# Tuning a helical minibinder against a CGNR zinc finger protein

The target is a zinc finger CGNR domain-containing protein from Methylophaga, possibly one domain of it: MYSGYMNEIKQKYEFVGNNLGVDFINTEVNVKGELVDLLPTESDVMAWLEQANIDVDLARGIDVGKLLAFRDKARQILTQIIEKQSIENDAIATLNNYLQNYKMHYQLEQLSEGYQLINQNVCHSTADIIGLLAYELANMLASDQRTYLKRCLNPDCVLMFVDNSRSHKRRWCSMDTCGNRAKVSKHYRKVKS

The starting binder has 63 residues, forming two helices joined by a loop: NRQIRRVLRKMARLVRRYRRRMRRIRDNDDDDEESREIRYGAYIYYKERFRKLLRRLQYLLAQ

Folding the sequences together gives this model.
């Protein structure tokens, strides 16, 4: 991979999913008709974790293969949920296994007006990272957000997102890529016909 | 304070992510309803995350 090409790809860490677990799934993208993994090395994973504000203190490094296997499985699960509007029992069991391997450390903080529940987690292993991301997905799936989980309507795009808009009619992963492309294509087709 | 500095760095990263989501591509992006709705969804998401960090900062400063 050329250095300039990788820098351009890393600028695509735009976090468009409105959920950290979905943002992780979106680290595999379609670039000019080719599927590109944005996290092929441990260094790439560390860069993404930093941008995602995930604290790590790793004694043994990251098992990238295990992390990417989780990404593939999570994408499969969310694809089925988008298609079926329900969660299969084996998908629930899979998510629960990831969650059980992650120890969550919550702290209740008193503020001047009210209280705040804080997750104080530092990930010490690949299993902790997977567990944290699985928690983000599970929390979304346990809420009304599940019904607004969508895949970008561009058939050449693989990105997913939670549609937090007021109308819940968001069609595109972003307007600066897929949305604008659809508008240009529609205009061009209309003029030609 | 190390904890305070960590929260400030997280806030800065969150603002950077938010600004990337809010970047205008076309002169009339604000006139397009779908563009406004996508930005609204991002605003809601990042506002809540930023407020959580801000509350944590307030807590740490009160210690």
């Amino acid at each position: 991979m050329y250095s300039g090409y990788m820098n351009e790809i890393k600028q695509k860490y735009e976090f468009v999913g409105n959920n950290l677990g979905v943002d992780f799934i979106n680290t595999e993208v379609n670039v000019k008709g080719e599927l590109v993994d944005l996290l092929p090395t441990e260094s790439d994973v560390m860069a993404w974790l930093e941008q995602a504000n995930i604290d790590v203190d790793l004694a043994r490094g990251i098992d990238v293969g295990k992390l990417l296997a989780f990404r593939d499985k999570a994408r499969q699960i969310l694809t089925q949920i988008i298609e079926k509007q329900s969660i299969e029992n084996d998908a629930i069991a899979t998510l629960n296994n990831y969650l059980q391997n992650y120890k969550m450390h919550y702290q209740l903080e008193q503020l001047s007006e009210g209280y705040q529940l804080i997750n104080q987690n530092v990930c010490h292993s690949t299993a902790d990272i997977i567990g944290l991301l699985a928690y983000e997905l599970a929390n979304m799936l346990a809420s009304d957000q599940r019904t607004y989980l969508k895949r970008c309507l561009n058939p050449d795009c693989v990105l997913m997102f939670v549609d937090n808009s007021r109308s819940h009619k968001r069609r595109w992963c972003s307007m600066d890529t897929c949305g604008n492309r659809a508008k240009v294509s529609k205009h061009y087709r209309k003029v030609k016909s | 304070n190390r904890q305070i500095r960590r929260v400030l760095r997280k806030m800065a990263r969150l603002v950077r992510r938010y600004r990337r989501r809010m970047r205008r591509i076309r002169d009339n992006d604000d006139d397009d309803e779908e563009s406004r709705e996508i930005r609204y969804g991002a605003y809601i998401y990042y506002k809540e995350r930023f407020r959580k960090l801000l509350r944590r900062l307030q807590y740490l400063l009160a210690q």

The binder's first helix faces target F15, E50, N53 and D176. Its second runs from an arginine-rich target loop, spanning roughly N164 to M175, to strands carrying target E109 and Q116.

All structures and binding effects here come from computation rather than experiment. Each variant is built on, and compared with, the best design so far, called the incumbent. Substitutions always refer to the binder.

## 1. What do E34D and Y40E do in the second helix?

Prediction: The variant is a better predicted binder and becomes the incumbent. The shorter D34 gives up a hydrogen bond to the backbone of target R171, but keeps its salt bridge to R171 and hydrogen bond to W172, and adds a salt bridge to target K183. Where Y40 only rested against target R166, E40 adds a salt bridge and a hydrogen bond to its backbone. Both acids plausibly suit this positive patch, though their contributions cannot be separated.

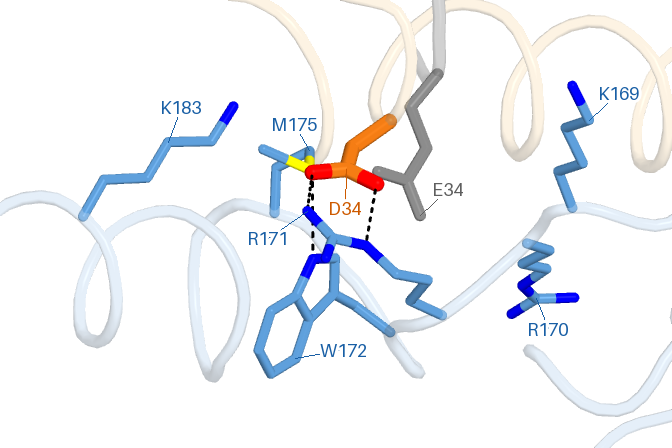
E34D near target R171, W172 and K183, with the old side chain gray, the new one orange and target residues blue. Only one of the repeated predictions is pictured each time, with dashes for its possible hydrogen bonds; only those that persist from model to model count as bonds in the text.

## 2. What happens with L14Y and G41R?

Prediction: The pair is expected to hurt badly, and no reliable binding arrangement emerges. Binder L14 only grazed target N53, while the backbone of G41 hydrogen-bonded to target N164. Arginine may be too bulky for that close approach, but the tyrosine could also be responsible.

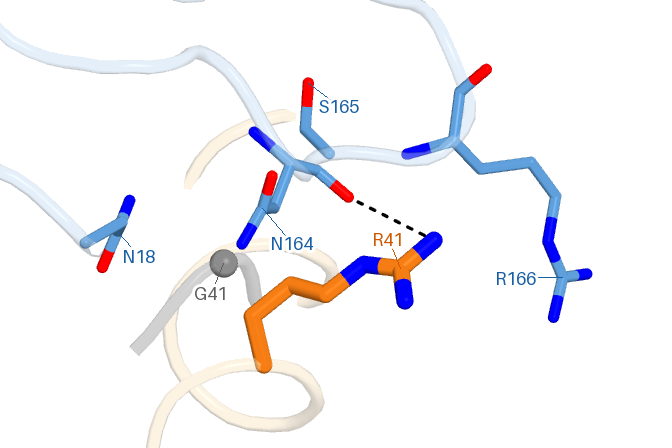
G41R with target N18, N164 and R166.

## 3. How do K10D, R17Q, A42P and Y46R fare?

Prediction: This is a far poorer predicted binder, with no dependable model of the complex. K10D puts an acid where lysine paired with target D55, and A42P puts a proline inside a helix. Either is a plausible cause, although the set also replaces binder R17 and Y46, both beside target F15.

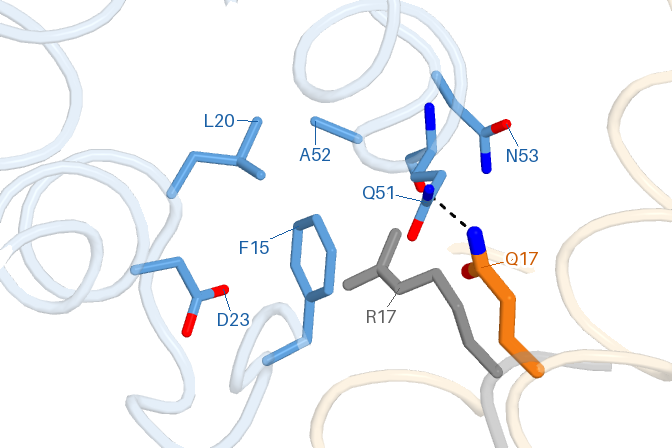
R17Q with target F15, Q51 and N53.

## 4. What about R17Q, I25T, I38F and E48K?

Prediction: The computed effect is about neutral, so the incumbent stays. Q17 loses contact with target F15 but still hydrogen-bonds to the backbone of Q51, suggesting it was not the main problem in variant 3. T25 settles against target M175, and F38 trades target W172 for V16. Binder position 48 has no lasting contact either way.

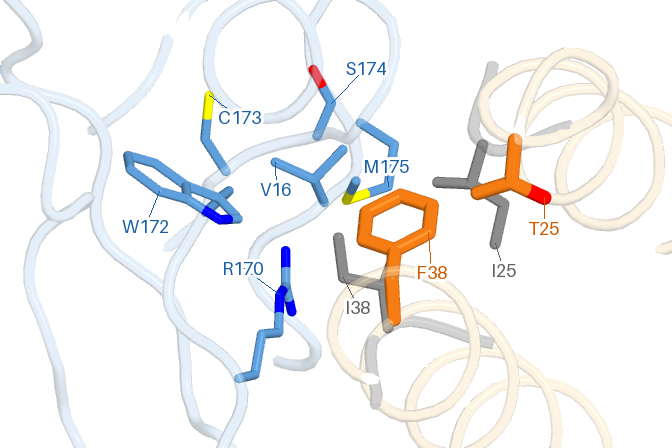
I38F and I25T with target V16, R170, W172 and M175.

## 5. What comes of D30M, S35K, E37D and I38N?

Prediction: The set is computed to be favorable, and all four substitutions join the incumbent. In the binder's loop, M30 lies against target W172 and S174, where aspartate made no stable contact. N38 replaces isoleucine's packing with hydrogen bonds to target R170 and the W172 backbone, while still resting on R170.

D37 keeps a hydrogen bond to target S167 and no longer sits near the like-charged D163, while K35 has no steady partner. The gain may come from better matching of polar and nonpolar surfaces, but no single substitution can claim it.

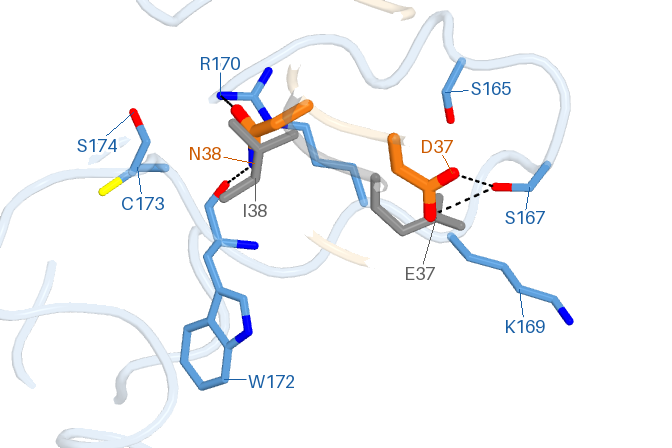
E37D and I38N with target S165, S167, R170 and W172.

## 6. Do D31S and D34E change the picture?

Prediction: Together they are expected to hurt. S31 loses the salt bridge to target R171. E34 still engages target R171 and W172, but binder N38 loses its hydrogen bond to the W172 backbone. The longer acid may shift the local fit.

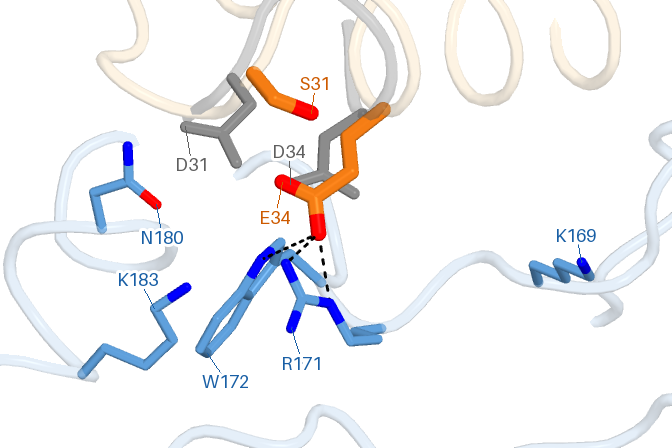
D34E and D31S with target R171, W172 and N180.

## 7. What if D31S comes with R13N?

Prediction: Modelled binding hardly changes. N13 gives up the salt bridge to target E50 but hydrogen-bonds to its backbone and to N53, while binder R9 takes over the charge pairing. S31 again loses target R171, this time without an overall penalty, which points toward D34E as the likelier problem in variant 6.

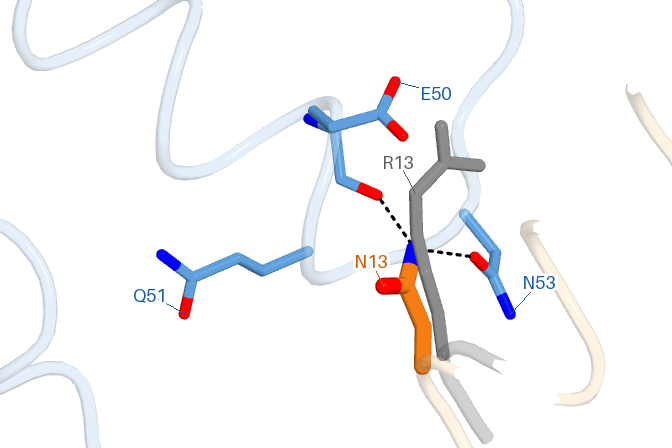
R13N with target E50, Q51 and N53.

## 8. How do D31E and Y59Q compare?

Prediction: The variant is computed to be level with the incumbent. E31 only brushes target R171 and R181. Near the end of the second helix, Q59 loses tyrosine's hydrogen bond to target Q107 and its packing against E109. Neither original side chain appears essential.

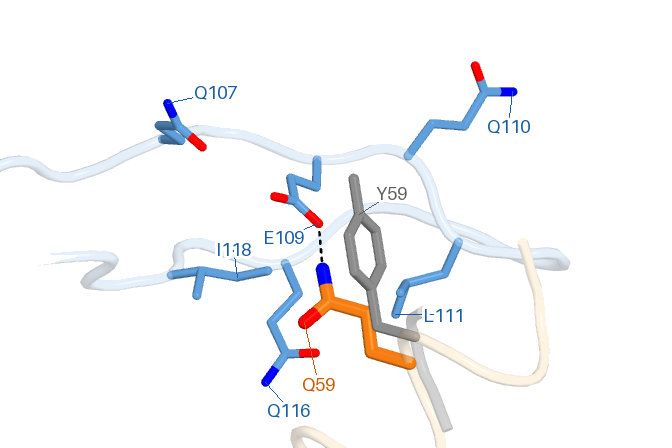
Y59Q with target Q107, E109 and Q116.

## 9. What is the effect of R13N with R20Q?

Prediction: The pair is expected to make little difference. N13 repeats its hydrogen bonds to target E50 and N53, while Q20 loses the salt bridge to target E14. Binder E40 also loses its salt bridge to target R166. A salt bridge in a model is evidently not always decisive.

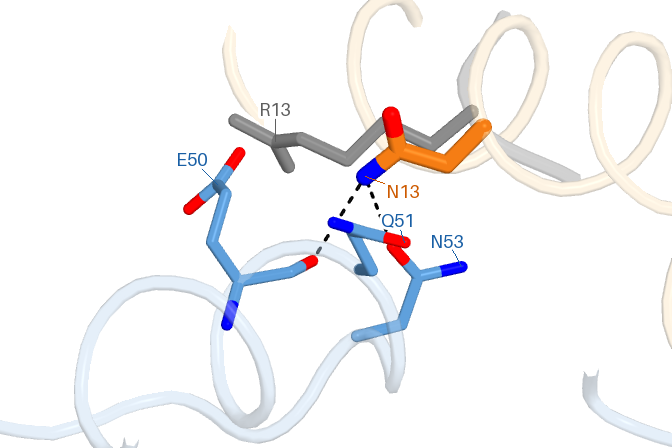
R13N with target E50, Q51 and N53.

## 10. Where do R24F, N38A, Y46D and R55F lead?

Prediction: They give a poorer predicted binder. F24 touches target E14 and D176 but cannot form arginine's salt bridges to them. A38 loses the hydrogen bonds to target R170 and W172, and D46 loses the one to the backbone of target F15. F55 adds packing against target L111, which apparently does not offset these polar losses.

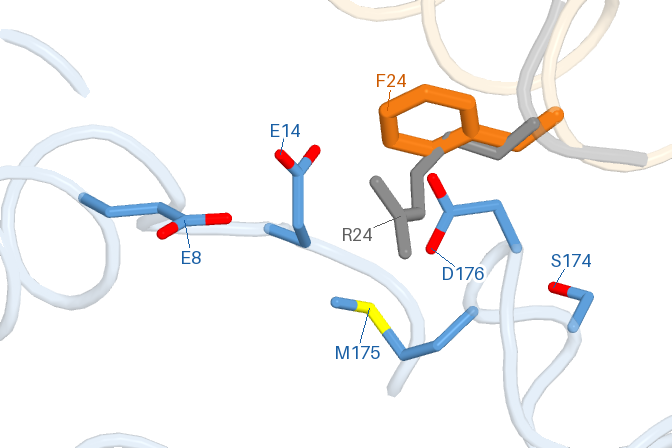
R24F with target E14, M175 and D176.

## 11. What do R13H, E40Y, A42M and R55Q do together?

Prediction: The combination is computed to be strongly unfavorable, with no trustworthy placement of the binder. It removes the charges facing target E50 and R166 and changes a contact with target Q116. The starting design accommodated Y40, so crowding by M42 near target N18 is a candidate, though an unproven one.

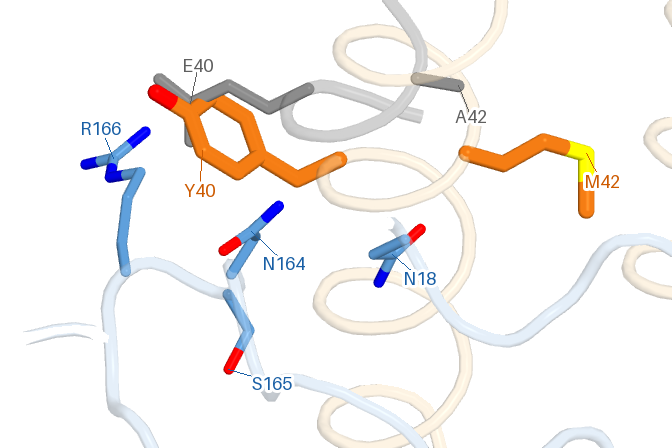
E40Y and A42M with target N18, N164 and R166.

## 12. How does the binder respond to R20Y and M30D?

Prediction: These substitutions are expected to hurt. Y20 leaves target E14 for target K10 and Q11, and D30 loses methionine's packing against target W172 and S174. Since variant 9 tolerated losing the E14 salt bridge, the missing methionine is a reasonable suspect, although tyrosine's bulk may also matter.

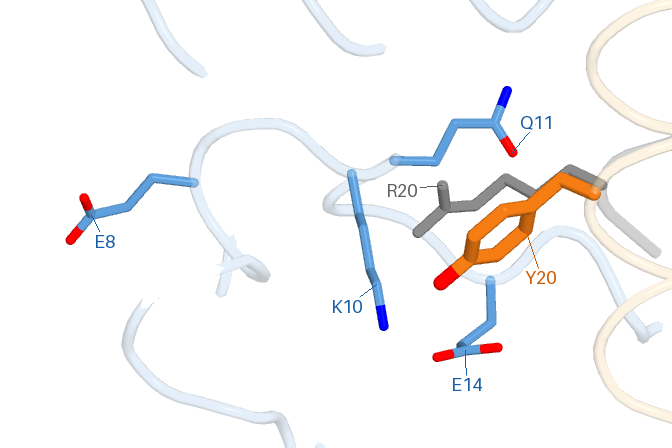
R20Y with target K10, Q11 and E14.

## 13. What follows from R6K, R16L, R24K and D29L?

Prediction: Expected binding stays about the same. K6 gains a salt bridge to target D55, while K24 keeps the one to target D176 but loses E14. L29 still touches target N180 without the earlier hydrogen bonds, and binder position 16 remains uninvolved. Gains and losses may cancel.

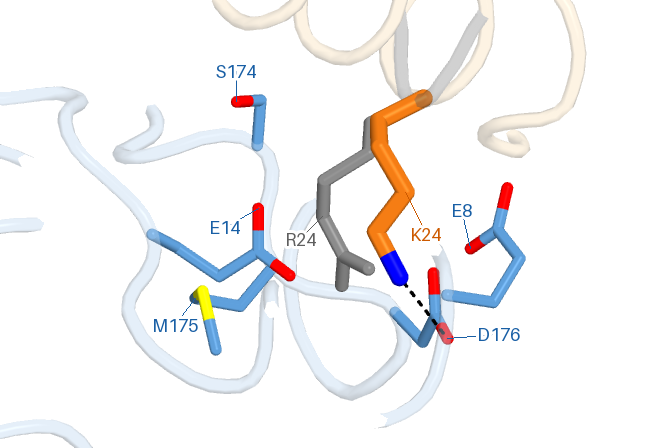
R24K with target E14, M175 and D176.

## 14. What about R17I, D31F, Y45H and R56Q?

Prediction: The computed result is a draw. I17 lies against target F15 and Q51, and F31 against target R181. H45 trades contact with target N19 for a hydrogen bond to the N18 backbone. Q56 loses the salt bridge to target E109, suggesting that this pairing is negotiable.

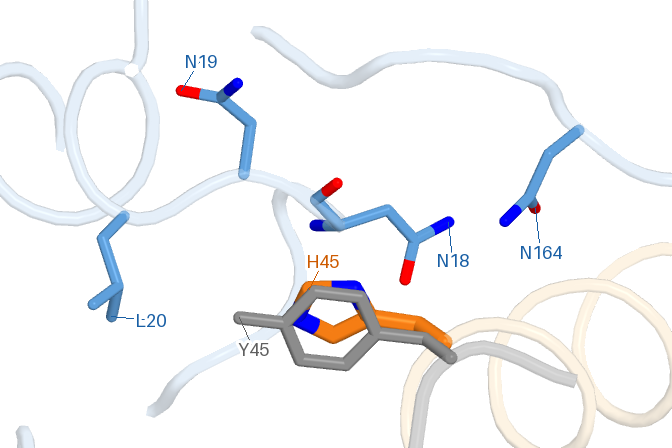
Y45H with target N18 and N19.

## 15. What happens with E40F and G41D?

Prediction: The variant is a poorer predicted binder. F40 rests on target R166 without glutamate's salt bridge or hydrogen bond. D41 gains hydrogen bonds to target N18 and N164 and a salt bridge to R170, but sits near the like-charged D163. Binder N38 also loses its bond to the target W172 backbone. Repulsion or crowding may outweigh the new contacts.

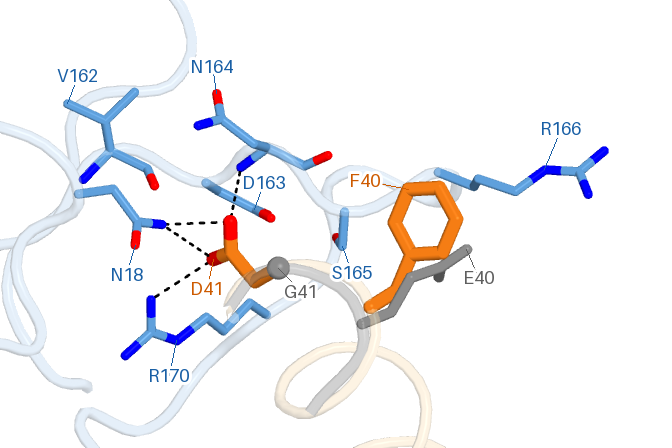
G41D and E40F with target N18, D163, R166 and R170.

## 16. How do R6K, D29G, K52P and R56K fare?

Prediction: The set is computed to be roughly neutral and is not kept. K6 pairs with target D55, and K56 retains the salt bridge to target E109. G29 loses its hydrogen bonds to target N180 and R181. P52 only skims target Q116, and the contacts do not explain why this helical proline is tolerated.

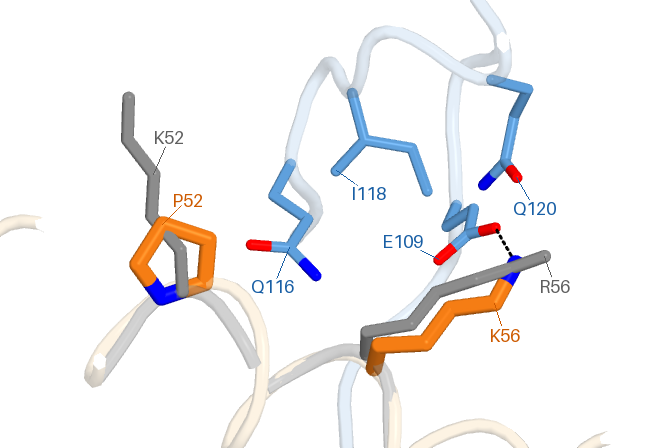
R56K and K52P with target E109, Q116 and I118.

## What this target wants

The overall best is variant 5, carrying D30M, E34D, S35K, E37D, I38N and Y40E. It is a far better predicted binder than the start, with a confidently modelled interface.

Its sequence is: NRQIRRVLRKMARLVRRYRRRMRRIRDNDMDDEDKRDNREGAYIYYKERFRKLLRRLQYLLAQ

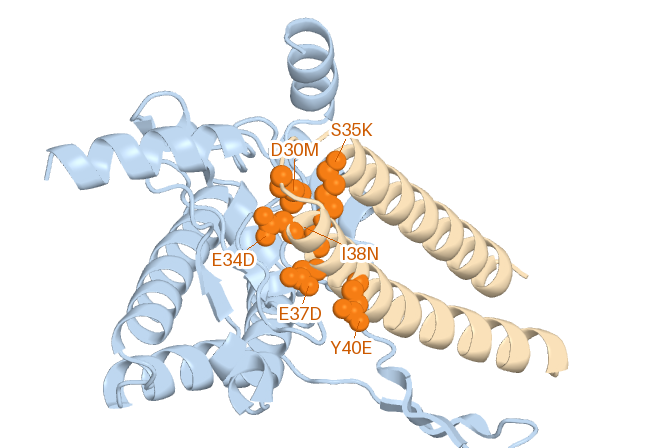
The whole final complex, with the target pale blue, the binder pale orange and the side chains that differ from the start as orange spheres.

The predictions favor acidic and polar side chains against the target's arginine-rich loop: binder D34 by target R171 and W172, D37 by S167, N38 by R170, and E40 by R166. Binder M30 adds nonpolar packing against target W172. These residues arrived in groups, so their individual value is inferred.

On the first helix, the models favor keeping positive charge at binder position 10, facing target D55, and position 24, facing target D176, where lysine also serves. Binder positions 13, 17, 29, 31, 56 and 59 contribute contacts but tolerate the alternatives seen in the neutral variants.

The predictions argue against replacing the binder's small G41 and A42, lengthening D34, or putting an aromatic ring in place of R24 or E40. Each appears only in losing variants, though always alongside other substitutions.